A nanobody against the Peptidase A2 domain-containing protein of a Chloroflexota bacterium

The target, a Peptidase A2 domain-containing protein from a Chloroflexota bacterium: MSSVEFGNGNRHELARLGPTIDAVVTPHHGNQTALRRFPALIDTGASETCIDAELAISLDLPAVDRQLISTPLGQDYILRYLARIELPDLNVGKVGSVPGVHLSEGGQYHRLLIGRDLLQDMVLAYDGPVGIGSLTIRL
The starting nanobody: QVQLVESGGGLVQAGGSLRLSCAASGFTNLPDVPYWYRQAPGKEREWVAAIITDVPRTEYADSVKGRFTISRDNAKNTVYLQMNSLKPEDTAVYYCYVEYLREYWGQGTQVTVSA

Structure prediction before any mutation:
């Protein structure tokens, strides 16, 4: 059983920023070791884990598919990138293709959204009055 | 309980063929990127092949490209490695591998290629 806490007892900062944990992104195979941690939002509203498209490009991740999405302007395509995504404070990860979404372009702090594809195997506790929470994996 | 079980290994002469299978249980569906790895005696475990299932797309180590083919059967939750034109250098224990939350390795199946 692994657990990570978020928030630092500052309820207003937690409400403003959202439940944030570290993520590490690497190519799906090879010898390269990831060195940078990126802020990831725990996002129960996302059906799948997503990566900032600009981050995926900067890391030279392979674009392996495209995905049709609906926008207010009609249908459009976004790219899916192949990556290994780790949550180091939980000591878990996944390898897969993930949608590249426009987080940084939209002014957002986070570079990943941790979606229900991962959260379905975890327990999320969010104590808004205290300004702290946790994500726990039951194995 | 997630479990990966390889089968299909054995002794074969150089130039021969073998087909390995990896049956997955404990997943509703196989994770997005099944792999084959191998480990020869006294060497580090090395990547052999991967299949990215939702594209689909296959990738291979340079040493096996053109000789090995990875595939999957979604109905059987099974991944295959077709190995042709086998060389003594291909002698190793072959492992299937997936990563979802944690790393999952099969027990391995021995492939021995005699000259």

The site joins a strand surface, including Arg80, Arg84, Glu86 and the run from Asn91 to Ser97, to a loop from His28 to Asn31. In the starting pose, the binder's CDR1 and CDR2 lay over the loop and nearby strands, while CDR3 ran beside Gly93 to Val95. Binder residues are numbered sequentially along the chain. Every structure and every outcome here was computed; none was measured in an assay.

The first step combined Glu99→Pro and Leu101→Ser, both in CDR3. Glu99 formed a salt bridge with target Arg84 and a backbone-to-backbone hydrogen bond with Val95; Leu101 made a similar backbone bond with Gly93 and packed against Val92, Asp121 and Ile137. The double variant showed much poorer predicted binding, and the reference stayed as it was. The model could not place the new residues reliably. One likely factor is that proline lacks the backbone N–H that such pairing often uses.

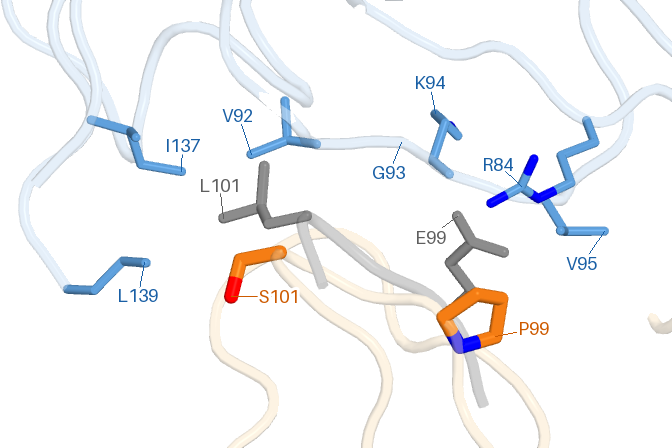
Glu99→Pro and Leu101→Ser on the earlier design's pose, with old side chains gray, new ones orange and target residues, including Arg84, Gly93 and Val95, blue. Dashes in these pictures mark polar contacts in a single prediction; the description keeps to bonds found in a majority of the models.

The next step brought together Tyr35→Trp in CDR1 with Tyr100→Glu and Arg102→Lys in CDR3. Tyr35 hydrogen-bonded to His28, through both its side chain and its backbone, and packed on Val95. Tyr100 hydrogen-bonded to Asp117 and Asp121, and Arg102 rested on Leu139. As for this triple change, the binder ended up with far worse predicted binding and was not carried forward. No trustworthy placement emerged, so the blame cannot be divided; tryptophan's extra bulk beside His28 may have contributed.

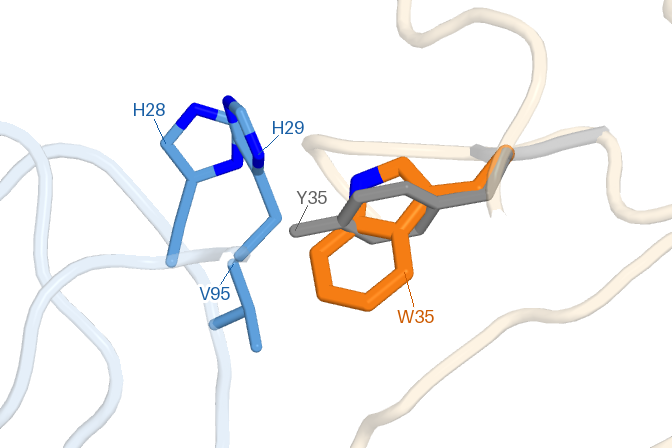
Tyr35→Trp on the earlier design's pose, near target residues His28, His29 and Val95.

Two of those positions changed again in Tyr100→Phe with Arg102→Glu, starting from the same contacts with Asp117, Leu118, Asp121 and Leu139. This pair was expected to weaken the complex with the target severely, so the reference held. Again the interface could not be modelled with confidence. Arg102→Glu reverses a charge, which may have mattered, but the pair does not isolate either change.

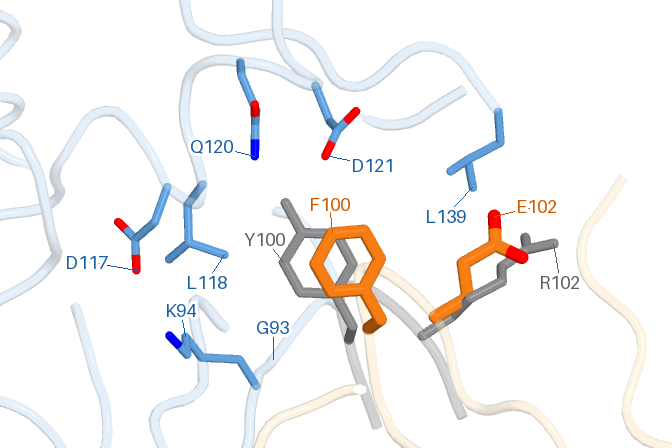
Tyr100→Phe and Arg102→Glu on the earlier design's pose, near target residues Asp117, Asp121 and Leu139.

Thr58→Ile was a single change in CDR2, at a position with no lasting contact with the target. The variant showed essentially unchanged predicted binding, and the reference was kept. Isoleucine found no steady contact either, which probably explains why swapping a polar side chain for a greasy one mattered so little.

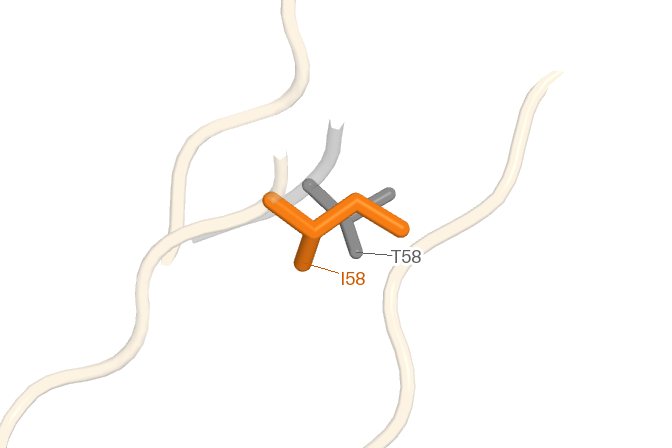
Thr58→Ile, with no target residue close enough to be drawn.

Ala50→Trp in CDR2 was then paired with Leu101→Pro in CDR3. Ala50 made only a slight contact with His28, whereas Leu101 had its backbone bond to Gly93 and its packing on Val92, Asp121 and Ile137. As for this pair, the binder ended up far worse in predicted binding, and the change was dropped. Neither new residue could be placed dependably. Tryptophan is much larger than alanine and may have crowded the interface, though the proline could equally be responsible.

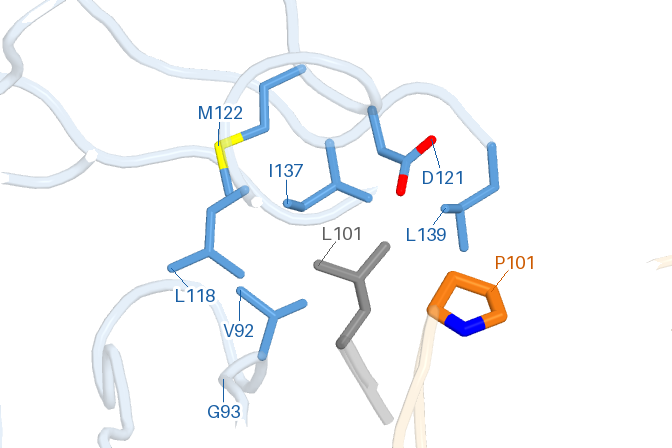
Leu101→Pro near target residues Val92, Gly93, Asp121 and Leu139.

Glu99→Lys tested the opposite charge at a position that paired with Arg84 and packed along Gly93, Lys94 and Val95. It was expected to leave the strength of the complex about the same, and the reference did not move. Lys99 sat close to the like-charged Arg84 but formed a salt bridge with Glu86, and it kept the backbone bond to Val95. Binder Tyr97 also gained a hydrogen bond to Arg84. The new attraction probably offset the lost one.

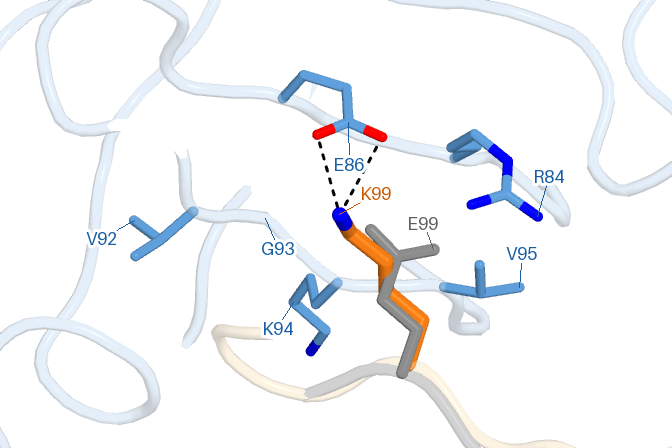
Glu99→Lys near target residues Arg84, Glu86, Lys94 and Val95.

Asp54→Glu and Val55→Ile came next, side by side in CDR2. Asp54 came only marginally near Arg80, and Val55 packed on Asp65. The pair showed roughly unchanged predicted binding and was not adopted. Glu54 made no lasting contact, while Ile55 reached Val64 as well as Asp65, and Leu101 now touched Leu139. Both swaps keep the original chemical character, which may be why the effect was so small.

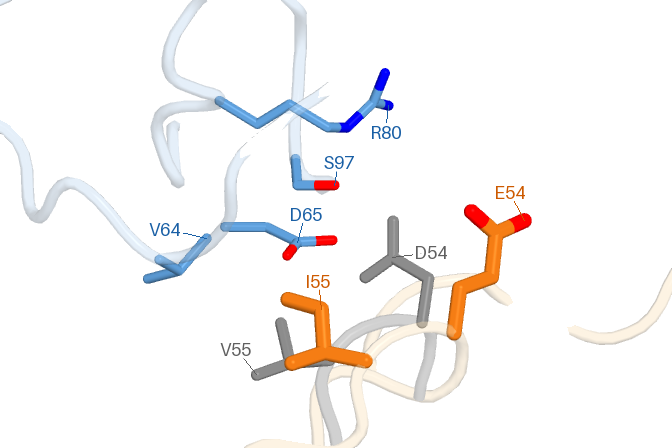
Asp54→Glu and Val55→Ile near target residues Val64, Asp65, Arg80 and Ser97.

Position 99 returned with Glu99→Tyr, made alone, replacing the acid that paired with Arg84. As for this change, the binder ended up better in predicted binding, and Tyr99 entered the reference. It gave up the salt bridge but kept the backbone bond to Val95, packed across Arg84, Glu86, Gly93, Lys94 and Val95, and hydrogen-bonded to Glu86. A broad aromatic ring with a hydroxyl likely suits this mixed surface better than a second acid near Glu86.

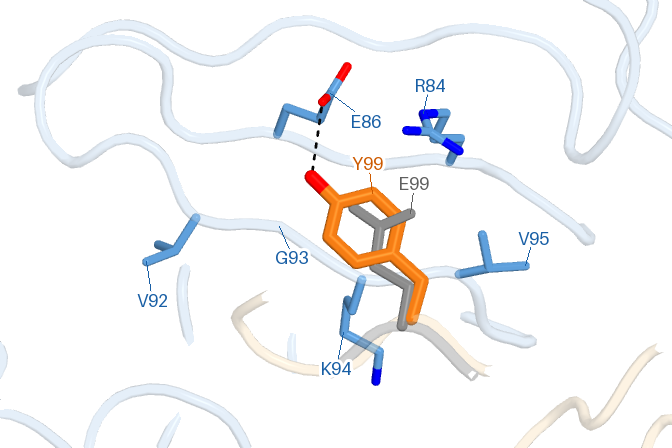
Glu99→Tyr near target residues Arg84, Glu86, Gly93, Lys94 and Val95.

In the new reference, Asp54 formed a salt bridge with Arg80, and Glu103 in CDR3 formed one with Arg84; Pro56 had no steady contact. The step joined Asp54→Glu, Pro56→Arg and Glu103→Gly. Together they were expected to strengthen the complex, and all three were carried forward. Glu54 kept its hold on Arg80 and added a hydrogen bond to Ser97, despite lying near the binder's own Glu48. Arg56 touched nothing steadily, and Gly103 lost the link to Arg84. Elsewhere, Tyr35, Tyr37 and Arg45 gained contacts with the loop at His29, Gly30 and Asn31. Glutamate's extra length may have helped it reach Ser97, but the gain belongs to the trio.

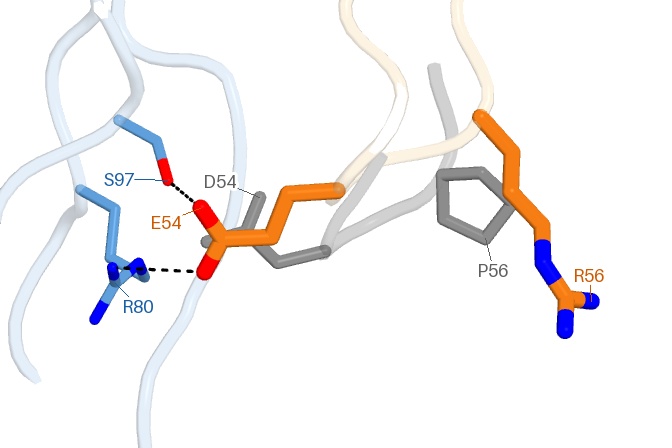
Asp54→Glu and Pro56→Arg near target residues Arg80 and Ser97.

Glu54→Ile and Val55→Ile then altered the same stretch, where Glu54 held Arg80 and Ser97 and Val55 packed on Asp65. The pair showed far poorer predicted binding, leaving the reference in place. Ile54 only grazed Arg80, although Ile55 packed on both Val64 and Asp65. The recent loop contacts of Tyr35, Tyr37 and Arg45 also vanished. An uncharged side chain cannot pair with Arg80, a probable part of the loss.

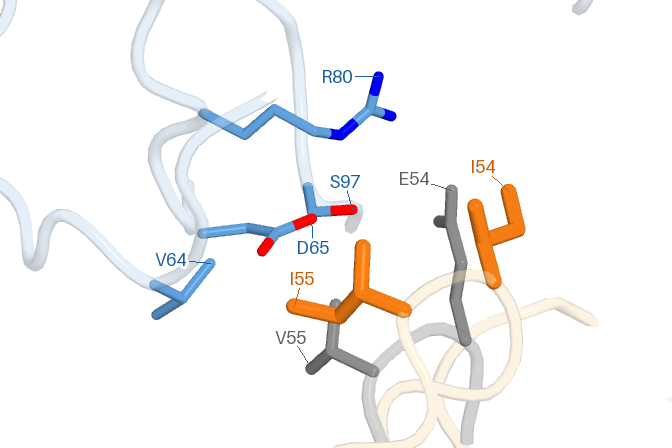
Glu54→Ile and Val55→Ile near target residues Val64, Asp65, Arg80 and Ser97.

Another triple change joined Arg57→Lys in CDR2 with Tyr99→Phe and Tyr100→Asp in CDR3. Arg57 packed on Val64, Tyr99 covered the strand surface and hydrogen-bonded to Glu86, and Tyr100 hydrogen-bonded to Asp121. As for this trio, the binder ended up with about the same predicted binding as before, and the reference remained. Lys57 made only light contact, and Asp100 none that lasted. Phe99 lost the hydrogen bonds but kept the packing, suggesting that the ring does much of the work there.

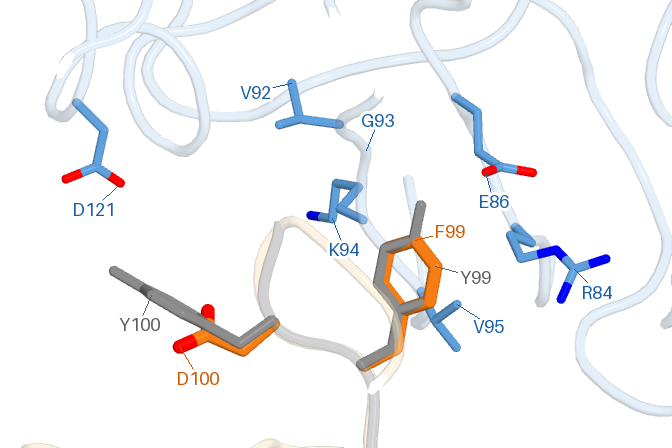
Tyr99→Phe and Tyr100→Asp near target residues Arg84, Glu86, Val95 and Asp121.

Val33→Ala in CDR1 was combined with Val55→Ile in CDR2. Val33 packed on Val95, and Val55 on Asp65. The two were expected to strengthen the complex, and both joined the reference. Ala33 scarcely met Val95, but neighboring Asp32 now packed there and hydrogen-bonded to its backbone. Ile55 shifted to Val64, and Ile52 gained His28, while a few contacts from Arg57, Tyr100 and Leu101 disappeared. The smaller alanine may have made room for Asp32, although the pair leaves each contribution open.

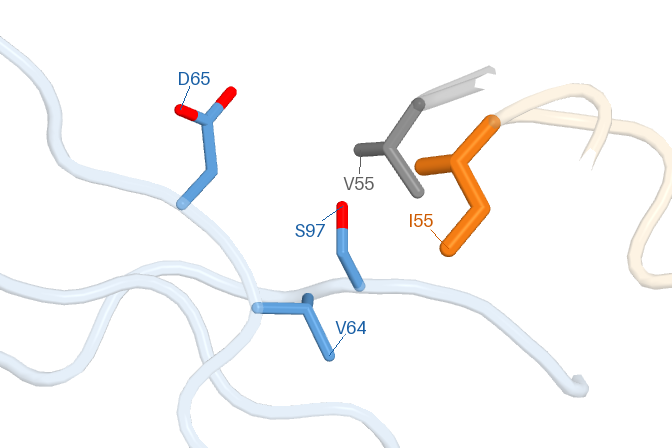
Val55→Ile near target residues Val64, Asp65 and Ser97.

Glu59→Tyr in CDR2 was made with Tyr99→Gln and Arg102→Asn in CDR3. In the reference, Glu59 hydrogen-bonded to His28, Tyr99 to Glu86, and the Arg102 side chain to the backbone of Asn91. The triple variant showed much poorer predicted binding and was set aside. The whole binder took a different pose: Tyr59 packed on Val64 and Leu82, Gln99 moved to Thr26 and Pro27, and Asn102 lightly touched residues 31 to 33. Glutamine has no aromatic ring to cover the strands, one plausible cause among three changes.

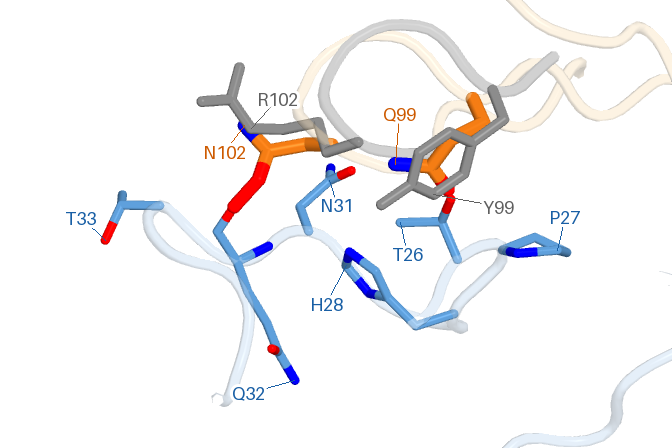
Tyr99→Gln and Arg102→Asn, with the old binder on the new pose, near target residues Thr26, Pro27, Asn31 and Thr33.

Glu54→Asp, Ile55→Val and Tyr99→Glu restored three starting residues at once. Glu54 was holding Arg80 and Ser97, Ile55 was on Val64, and Tyr99 covered Arg84 through Val95. As for this combination, the binder ended up far worse in predicted binding, and the reference stood. Asp54 still held Arg80 and Ser97, Val55 returned to Asp65, and Glu99 regained its salt bridge with Arg84. Asp32, however, lost its contacts with Val95. Losing the aromatic ring at 99 is a likely contributor, though not an isolated one.

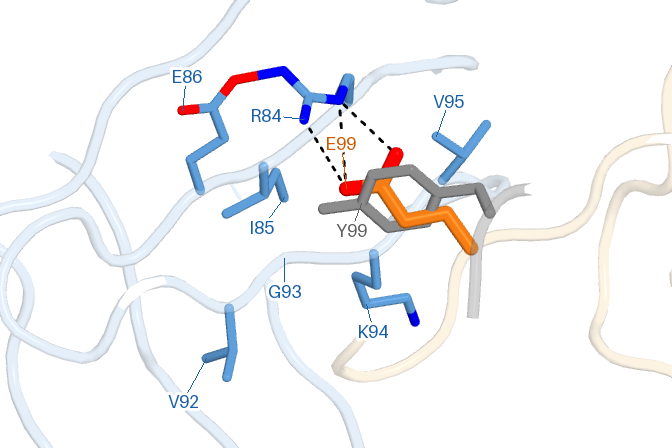
Tyr99→Glu near target residues Arg84, Glu86, Gly93, Lys94 and Val95.

Ala50→Gly, a single change, removed one methyl group from a CDR2 residue that only lightly touched His28. It was expected to weaken the complex greatly, so alanine stayed. Gly50 made no steady contact, and Tyr37 lost its hydrogen bond to the backbone of Gly30, yet Ala33 and Leu101 gained packing. These contacts do not account for so large a drop; glycine's added backbone flexibility is a possible reason.

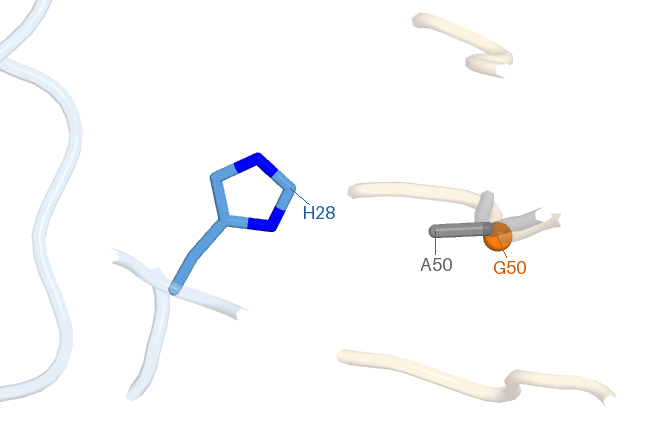
Ala50→Gly near target residue His28.

The best design was therefore the reference reached with Val33→Ala and Val55→Ile, which also carried Asp54→Glu, Pro56→Arg, Glu99→Tyr and Glu103→Gly. Its binding was predicted to be far better than that of the starting nanobody.

The final nanobody: QVQLVESGGGLVQAGGSLRLSCAASGFTNLPDAPYWYRQAPGKEREWVAAIITEIRRTEYADSVKGRFTISRDNAKNTVYLQMNSLKPEDTAVYYCYVYYLRGYWGQGTQVTVSA

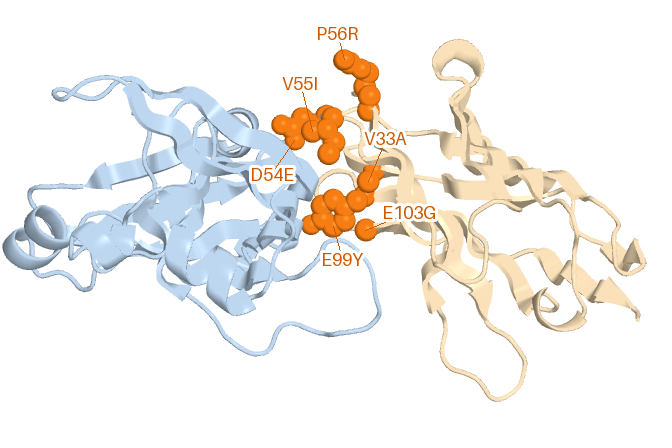
The whole final complex, with the target pale blue, the binder pale orange and the side chains that differ from the start shown as orange spheres.

For this target, the predictions favor an aromatic side chain at binder position 99, lying across Arg84, Glu86 and Gly93 to Val95. Tyrosine improved on glutamate when changed alone, lysine merely matched glutamate, and phenylalanine appeared tolerable alongside other changes. Position 54 favors an acid facing Arg80 and Ser97; whether glutamate beats aspartate remains unsettled. Position 55 suits a modest aliphatic residue, and alanine at 33 fits a design in which Asp32 reaches Val95.

Keeping Ala50 looks important, since glycine alone was costly. Tyr35 and Glu59 at His28, Leu101 beside Gly93 and Arg102 at Asn91 also seem worth keeping, but their replacements were tested only in combinations. Tyr100 is less clear, because its changes fared badly in two combinations and harmlessly in another. Position 58 tolerated isoleucine and offers little leverage. The predictions advise against proline in the CDR3 stretch that pairs with the strand, and against an uncharged residue facing Arg80.